Designing a nanobody against a DUF192 domain-containing protein

The target is a DUF192 domain-containing protein from Bacillaceae.

Target sequence: MPKNSKLELNLTIPFTIKKANTFATRLKGLMFRKKPLIQEGLWITPCNSIHMCFMNFPIDVAFLNKNNQIVKLINNLQPWRFVAPVTDAYSVLELPAGVIEEFKLEIGQILDL

Starting nanobody, numbered sequentially along the chain: EVQLVESGGGLVQPGGSLRLSCAASGRTFSISLVGWFRQAPGKGRELVASIFTEDGDTYYPDSVEGRFTISRDNAKRMVYLQMNSLRAEDTAVYYCAAGSGETPERPYQYWGQGTQVTVSS

Modelled complex:
């Protein structure tokens, strides 16, 4: 059976991505931030769940395994929503709402972070 | 387990100041976030100040920015809310709240009983 050719596995998003890898930065995330993300994102590691408590805007979310491969995508996650721990996820990438559609992000792609 | 007890509420004239205290006891080493909330009669509970315990970073909504200051004294296990330039709309029951960050759906897990603040001419 011929396999479809794989999509480009390494994808770079042309945004400034901050890393949240200390206990304080992971807890804080984007809490209390008033303005939406604009051409920037937050990469939270280690992390396999999300709460949107005290968020003021929706975001797009990618859950990544240890190889930065997308294992779950959530479009337009609204404030005050919660995502339970995602199996196989090691990190979470928080992006501006609409980025998943704009860059055609798909499960299985590997992000260059 | 964490217990929180507020004190310092009372009656104050508009333009006055008041300092609320929150005494924490129990397993407080796990607390990563402390905040003050208020609830006026017939209204929902509103966050008015928060502090992250590790780095001391603070947050205030616009309604109190510049008038309220949250601070802490780790040695005394105390968190304070300094309220200046008080207005009638600040009248509410004020609650201290704290959380460990281990419960992602509920950042503030522990709550005090509340202390009444009344701003009246």
């Amino acid at each position: 059976m011929p396999k479809n050719s794989k999509l480009e596995l390494n994808l770079t998003i042309p945004f400034t991505i901050k890393k949240a890898n200390t206990f304080a930065t992971r807890l804080k995330g984007l809490m209390f931030r008033k303005k939406p993300l604009i051409q920037e994102g937050l990469w939270i590691t280690p992390c396999n769940s999300i709460h949107m408590c005290f968020m003021n805007f929706p975001i797009d979310v990618a859950f990544l395994n240890k190889n930065n491969q997308i294992v779950k995508l959530i479009n337009n996650l609204q404030p005050w929503r919660f995502v339970a721990p995602v199996t196989d996820a090691y990190s979470v990438l928080e992006l501006p709402a609409g980025v998943i559609e704009e860059f055609k992000l798909e499960i299985g792609q590997i992000l260059d972070l | 387990e964490v217990q929180l007890v507020e004190s310092g509420g009372g009656l104050v004239q508009p333009g006055g100041s008041l300092r609320l205290s929150c005494a924490a006891s129990g397993r407080t080493f796990s607390i990563s976030l402390v905040g003050w909330f208020r609830q006026a009669p017939g209204k929902g509970r509103e966050l008015v100040a928060s502090i992250f315990t590790e780095d001391g970073d603070t947050y205030y909504p616009d309604s109190v920015e510049g008038r309220f200051t949250i601070s802490r004294d780790n040695a005394k296990r105390m968190v304070y809310l300094q309220m200046n330039s008080l207005r009638a709309e600040d009248t509410a029951v004020y609650y201290c709240a704290a959380g460990s960050g281990e419960t992602p759906e509920r950042p503030y897990q522990y709550w005090g009983q509340g202390t009444q603040v009344t701003v009246s001419s």

All structures and binding effects described here are inferred by computation, not observed in experiments.

Y59, in the binder's CDR2, rests against F32 in a target loop. What does Y59H do to the starting design, which serves as the baseline? Predicted binding is essentially unchanged, and the change is not kept. Histidine still meets target F32, suggesting that a smaller flat ring can do the same job. Elsewhere, the binder gains contacts with target F23 and A24 but loses a salt bridge to K34 and a hydrogen bond to H51.

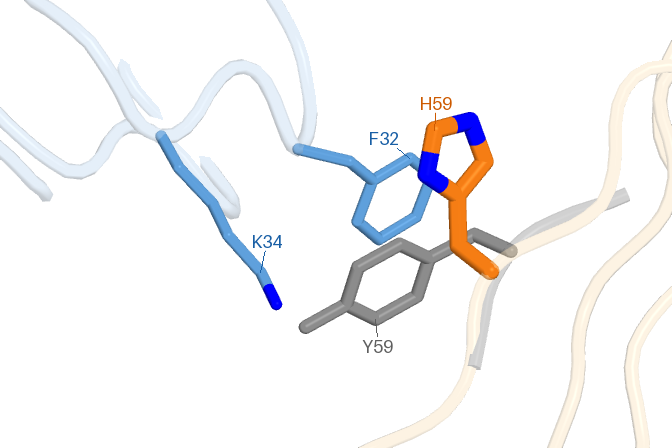
Y59H beside target F32 and K34, with the old side chain in gray, the new one in orange and target residues in blue. Here and below, any dashes link polar atoms that lie close in one sampled model; only those that persist from model to model count as bonds in the text.

In CDR1, binder S32 lies against F23 of a target helix. How does S32G, which removes the side chain, compare? It ranks about level with the baseline, which stays. The variant cannot be placed reliably on the target, so its contacts are unknown, but the serine does not appear essential.

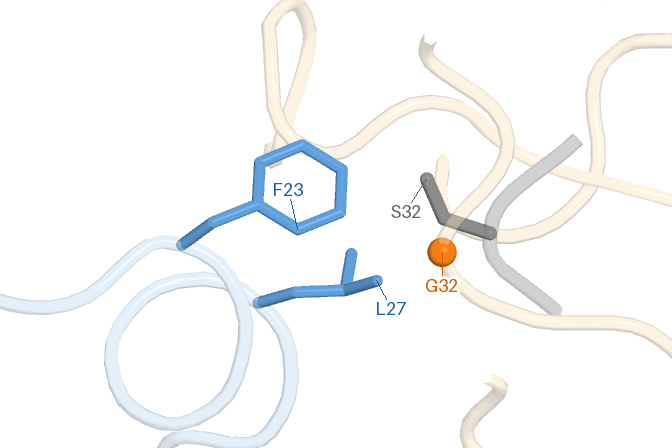
S32G with target F23 and L27.

The ring of binder F52, in CDR2, packs against target K28 and F32. What follows from F52L? Predicted affinity decreases, and no dependable model of the complex emerges. Leucine is also hydrophobic, but it may lack the reach and flat face needed to cover the lysine's carbon chain and the target's ring together.

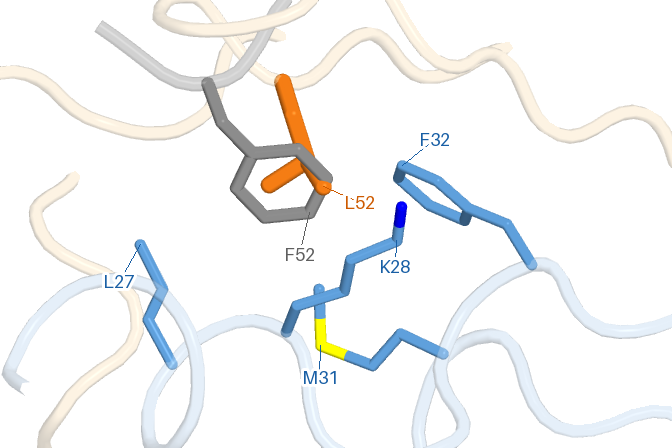
F52L among target L27, K28, M31 and F32.

Binder G101, in CDR3, only grazes target L27. How does G101D fare? It scores below the baseline, with an uncertain binding geometry. Aspartate may be costly because it brings a charge close to a hydrophobic residue, or because the loop needs a backbone shape that glycine adopts more easily.

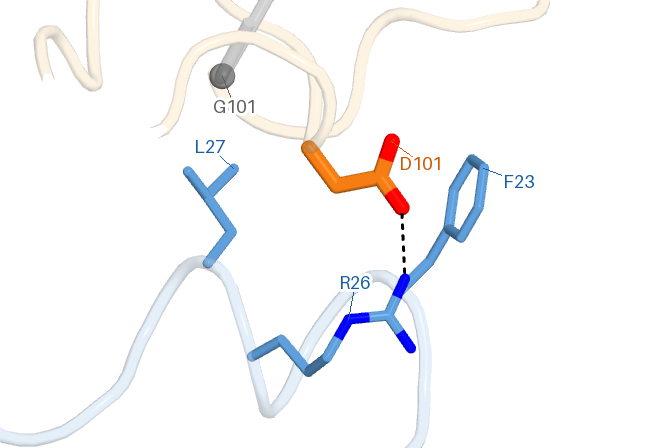
G101D near target F23, R26 and L27.

Further along CDR3, binder P104 makes a backbone hydrogen bond to target H51. What is the effect of P104I? The ranking hardly moves, and the change is set aside. Isoleucine packs against target C47 in place of that bond, while binder S32 picks up target A24. One set of contacts seems to be traded for another of similar value.

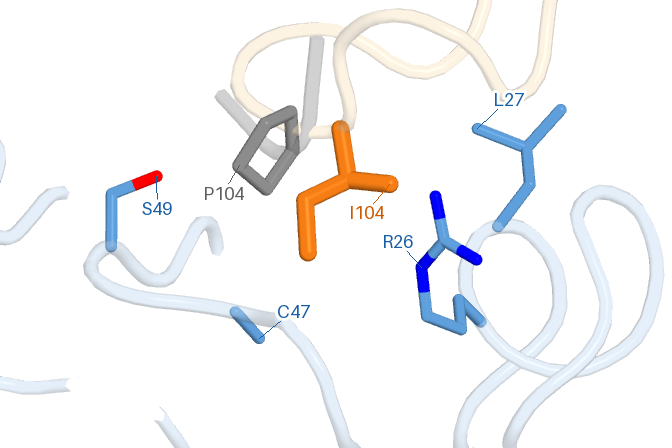
P104I with target R26, L27, C47 and S49, the old binder overlaid on the new pose.

Y59I puts a branched aliphatic side chain where the binder's tyrosine meets target F32. Where does it rank? It ranks lower than the baseline, and its position on the target is unresolved. Since histidine is tolerated here, a flat ring probably matters more than hydrophobicity alone.

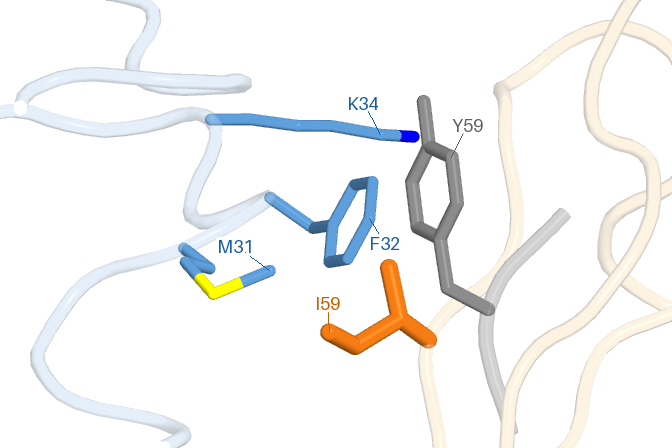
Y59I near target M31, F32 and K34.

What about Y59Q, which offers target F32 a flexible amide in place of that same binder tyrosine? Predicted binding is reduced, again without a trustworthy structure. Glutamine shares histidine's ability to form hydrogen bonds but has no ring, which supports the idea that aromatic packing is what counts.

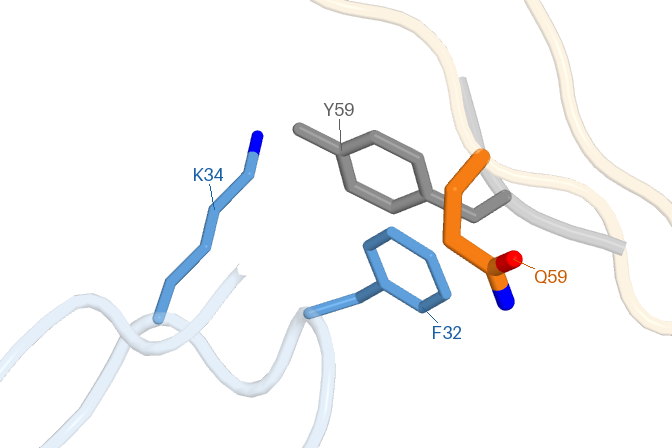
Y59Q with target F32 and K34.

Binder S50, in CDR2, also touches target F32. What happens when S50T adds a methyl group? The design scores above the baseline and replaces it. Threonine keeps the contact with target F32, and its methyl probably fills a little space beside the ring while the hydroxyl is preserved.

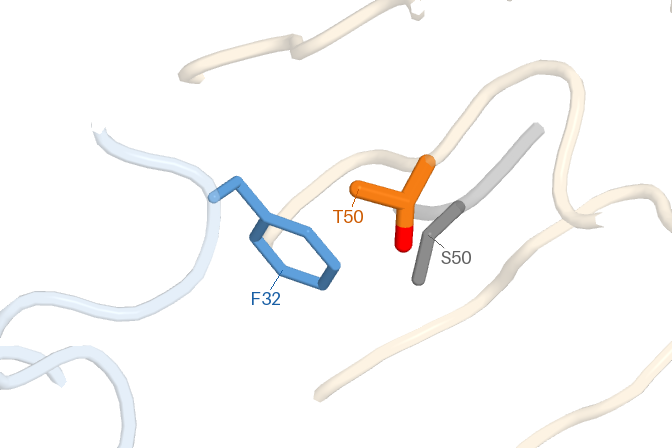
S50T beside target F32.

Binder T50 now sits against target F32, while in CDR3, S100 brushes target F23 and E105 lightly touches target H51 and C53. How does T50W/S100L/E105D compare? Predicted affinity decreases sharply, and the complex cannot be modelled with confidence. Tryptophan could well be too large for position 50, but with three simultaneous changes, none can be singled out.

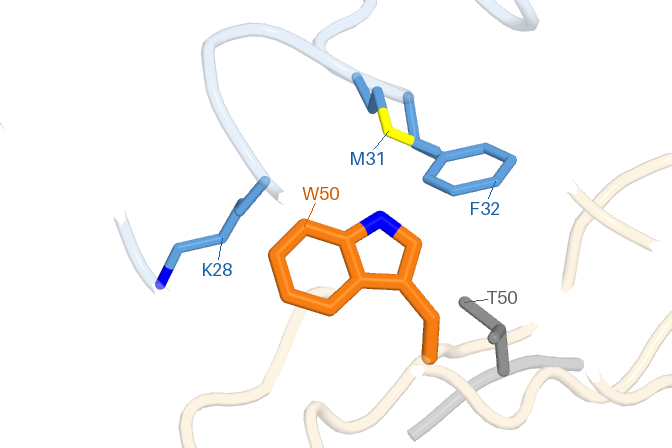
T50W with target K28, M31 and F32.

T50I keeps the branching of the binder's threonine against target F32 but swaps its hydroxyl for an ethyl group. What is the result? The design ranks far lower and has no well-defined pose. With threonine ahead of both serine and isoleucine, the site seems to have room for only a small addition, and it may need the hydroxyl too.

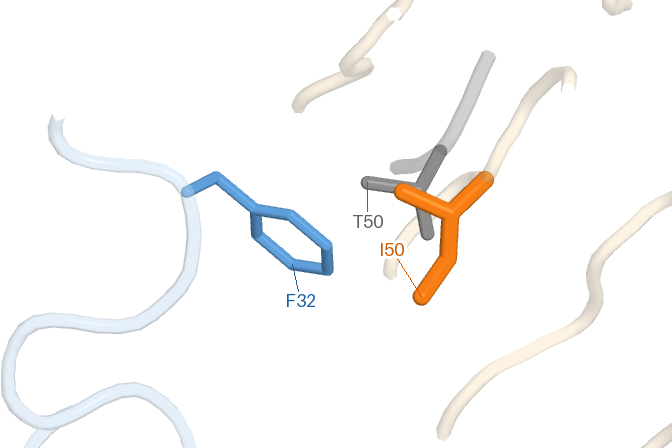
T50I beside target F32.

Binder S32 contacts target F23, D55 in CDR2 forms a salt bridge with target K28, and G99 in CDR3 has no lasting contact. What does S32G/D55L/G99S do? Predicted binding is improved, and all three changes enter the baseline. L55 lies against target A24 and K28, while G32 skims target F23 and L27, and S99 just reaches L27. Binder F52 gains target M31 but loses L27, and P107 gains target H51. Binder D57 packs less against K28, and the salt bridge from D62 to target K34 disappears. Hydrophobic cover on the helix may outweigh exposed charge pairs, though this step cannot divide the credit.

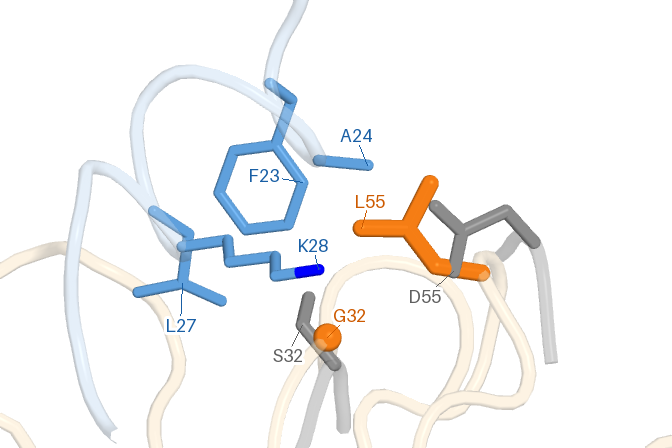
D55L and S32G with target F23, A24, L27 and K28.

In this baseline, binder Y59 hydrogen bonds to target K28 as well as packing against F32. How does Y59W fare? It scores below the baseline. Tryptophan still contacts target F32, but the hydrogen bond is gone. A ring alone is apparently not enough, and its size and the placement of its polar atoms probably matter too.

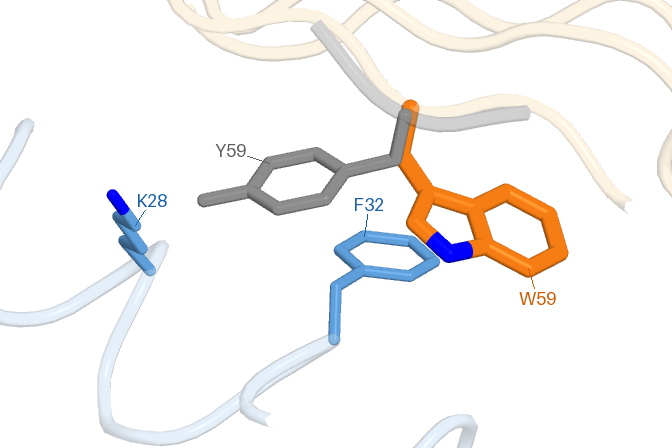
Y59W with target K28 and F32.

Binder F52 is now nestled among target K28, M31 and F32. What comes of adding a hydroxyl with F52Y? Predicted binding is greatly reduced, and no reliable pose is found. The hydroxyl may clash or become buried without a partner. Together with the leucine result, this suggests a snug, nonpolar site that fits phenylalanine closely.

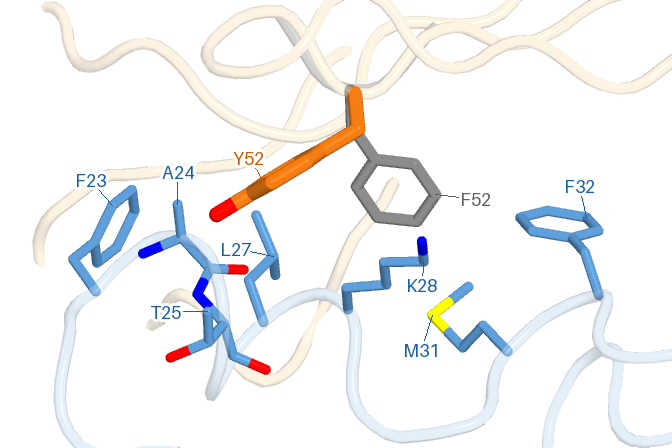
F52Y, overlaid on the earlier design's pose, with target F23, A24, T25, L27, K28, M31 and F32.

In CDR1, binder L33 leans on target L27. Where does its isomer, introduced by L33I, rank? It ranks lower. Isoleucine still touches target L27, and binder D62 even regains its salt bridge with target K34, so the contacts do not explain the result. Branching nearer the backbone may simply fit less well.

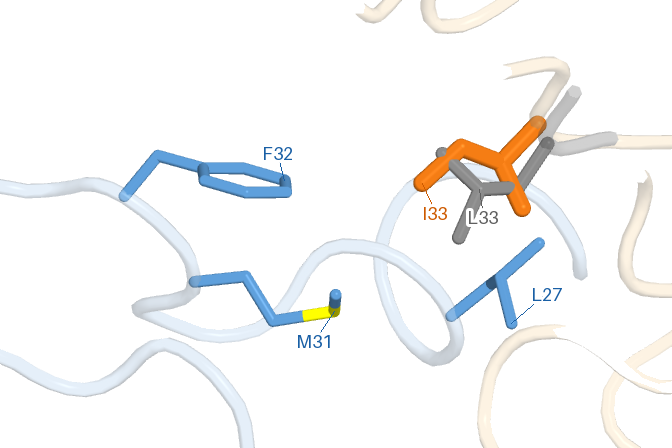
L33I with target L27, M31 and F32.

Binder F52 contacts target K28, M31 and F32, L55 covers target A24 and K28, and E105 lies against target F82. What is the effect of F52E/L55Y/E105F? The design scores far below the baseline, and its placement is uncertain. A charge in the hydrophobic surroundings of position 52 is a plausible cause, but the other two changes may contribute.

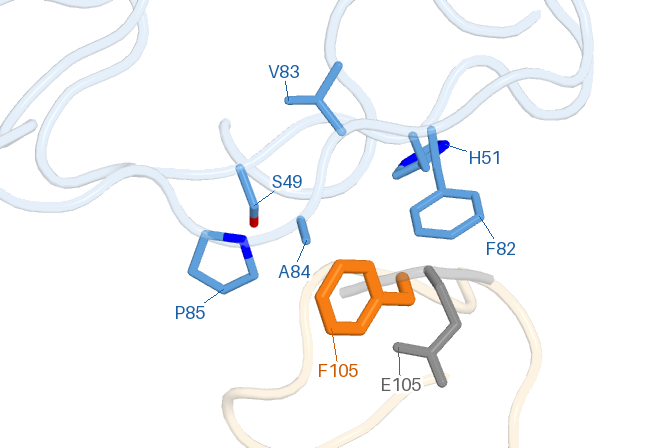
E105F with target S49, H51, F82, V83, A84 and P85.

Binder I31, in CDR1, makes glancing contact with target F23, L33 meets target L27, and F52 sits among target K28, M31 and F32. How does I31W/L33E/F52W compare? Predicted affinity decreases steeply, with no convincing model of the complex. A carboxylate beside target L27 and oversized rings could each disrupt packing, and their effects cannot be separated.

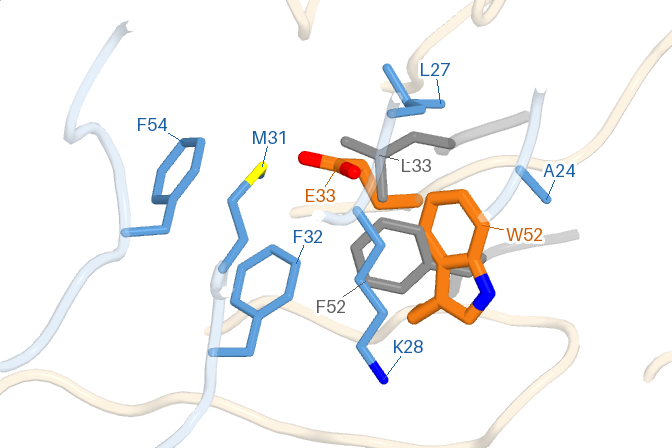
F52W and L33E with target A24, L27, K28, M31, F32 and F54.

Y59R places a long, positively charged side chain where the binder's tyrosine engages target K28 and F32. What follows? The design ranks far lower, and its contacts cannot be established. Arginine gives up the aromatic ring and may also be repelled by target K28 and the nearby R33 and K34.

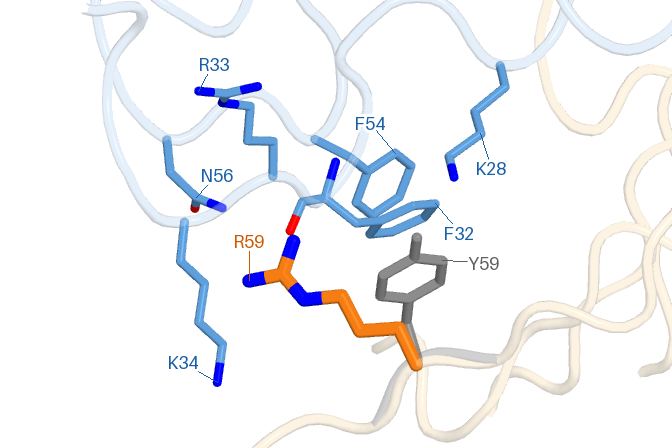
Y59R, overlaid on the earlier design's pose, with target K28, F32, R33, K34, F54 and N56.

Binder L55 packs against target A24 and K28. What does L55D, a return to the starting residue, do? Predicted binding is reduced, so leucine stays. The salt bridge with target K28 comes back, but the packing on A24 is lost, as is the contact between binder F52 and target M31. This isolates position 55 and shows that leucine is preferred in this background, probably because water weakens an exposed ion pair while leucine buries nonpolar surface.

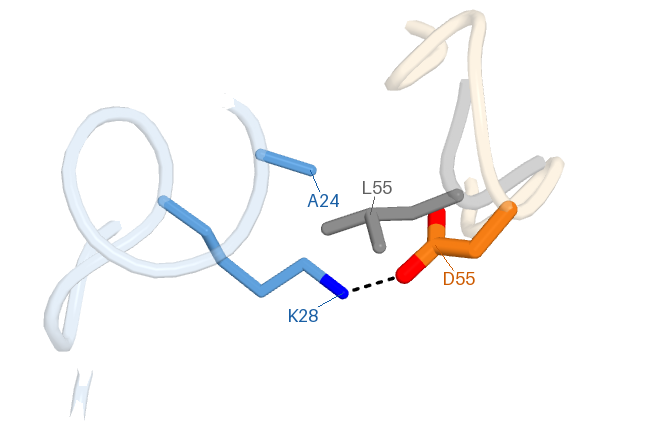
L55D with target A24 and K28.

In the current baseline, binder P104 rests against target F82. What happens when P104G removes its ring? Predicted affinity increases, and the change is kept. Glycine itself only brushes target S49, I50 and H51, but binder T103 now packs against target R26, L33 reaches target M31, and F52 recovers target L27. Since isoleucine makes no difference in an earlier background, losing the proline is probably not the whole explanation. Glycine's small size and flexibility may let the binder settle closer to the helix.

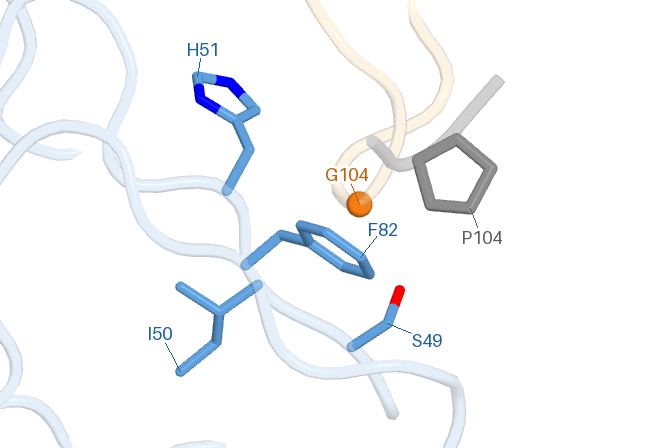
P104G with target S49, I50, H51 and F82.

That design is the best overall, carrying S32G/S50T/D55L/G99S/P104G. It ranks far higher than the starting nanobody, and its predicted interface is moderately confident.

Final sequence: EVQLVESGGGLVQPGGSLRLSCAASGRTFSIGLVGWFRQAPGKGRELVATIFTELGDTYYPDSVEGRFTISRDNAKRMVYLQMNSLRAEDTAVYYCAASSGETGERPYQYWGQGTQVTVSS

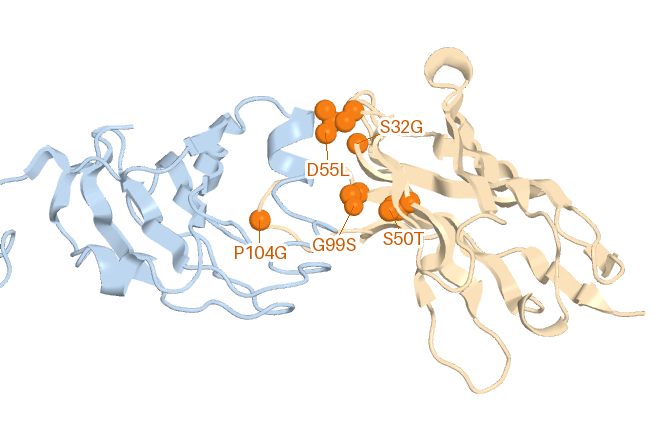
The whole final complex, with the target in pale blue, the binder in pale orange and side chains that differ from the start as orange spheres.

The predictions favor a binder that covers the target's F23 to K28 helix and the adjoining M31 and F32 with closely fitted, mostly hydrophobic side chains. Binder F52 is central, spanning target L27, K28, M31 and F32, and phenylalanine outranks every alternative tried. Leucine is favored at binder position 33, against target L27 and M31, and at 55, against target A24 and K28. Around target F32, the preferences are a small threonine at binder position 50 and a modest aromatic ring at 59, where tyrosine also hydrogen bonds to target K28. Binder D57 still supplies a salt bridge to that lysine.

A second patch centres on target F54, which is modelled against binder F37 and L47 of the framework and P107 and Y108 of CDR3, although these positions remain untested. Within CDR3, the predictions favor glycine at 101 and 104. They disfavor larger side chains at binder position 50, even conservative swaps at 33 and 52, and ringless, oversized or positively charged residues at 59. They also argue against giving up well-fitted hydrophobic packing at position 55 for an exposed salt bridge.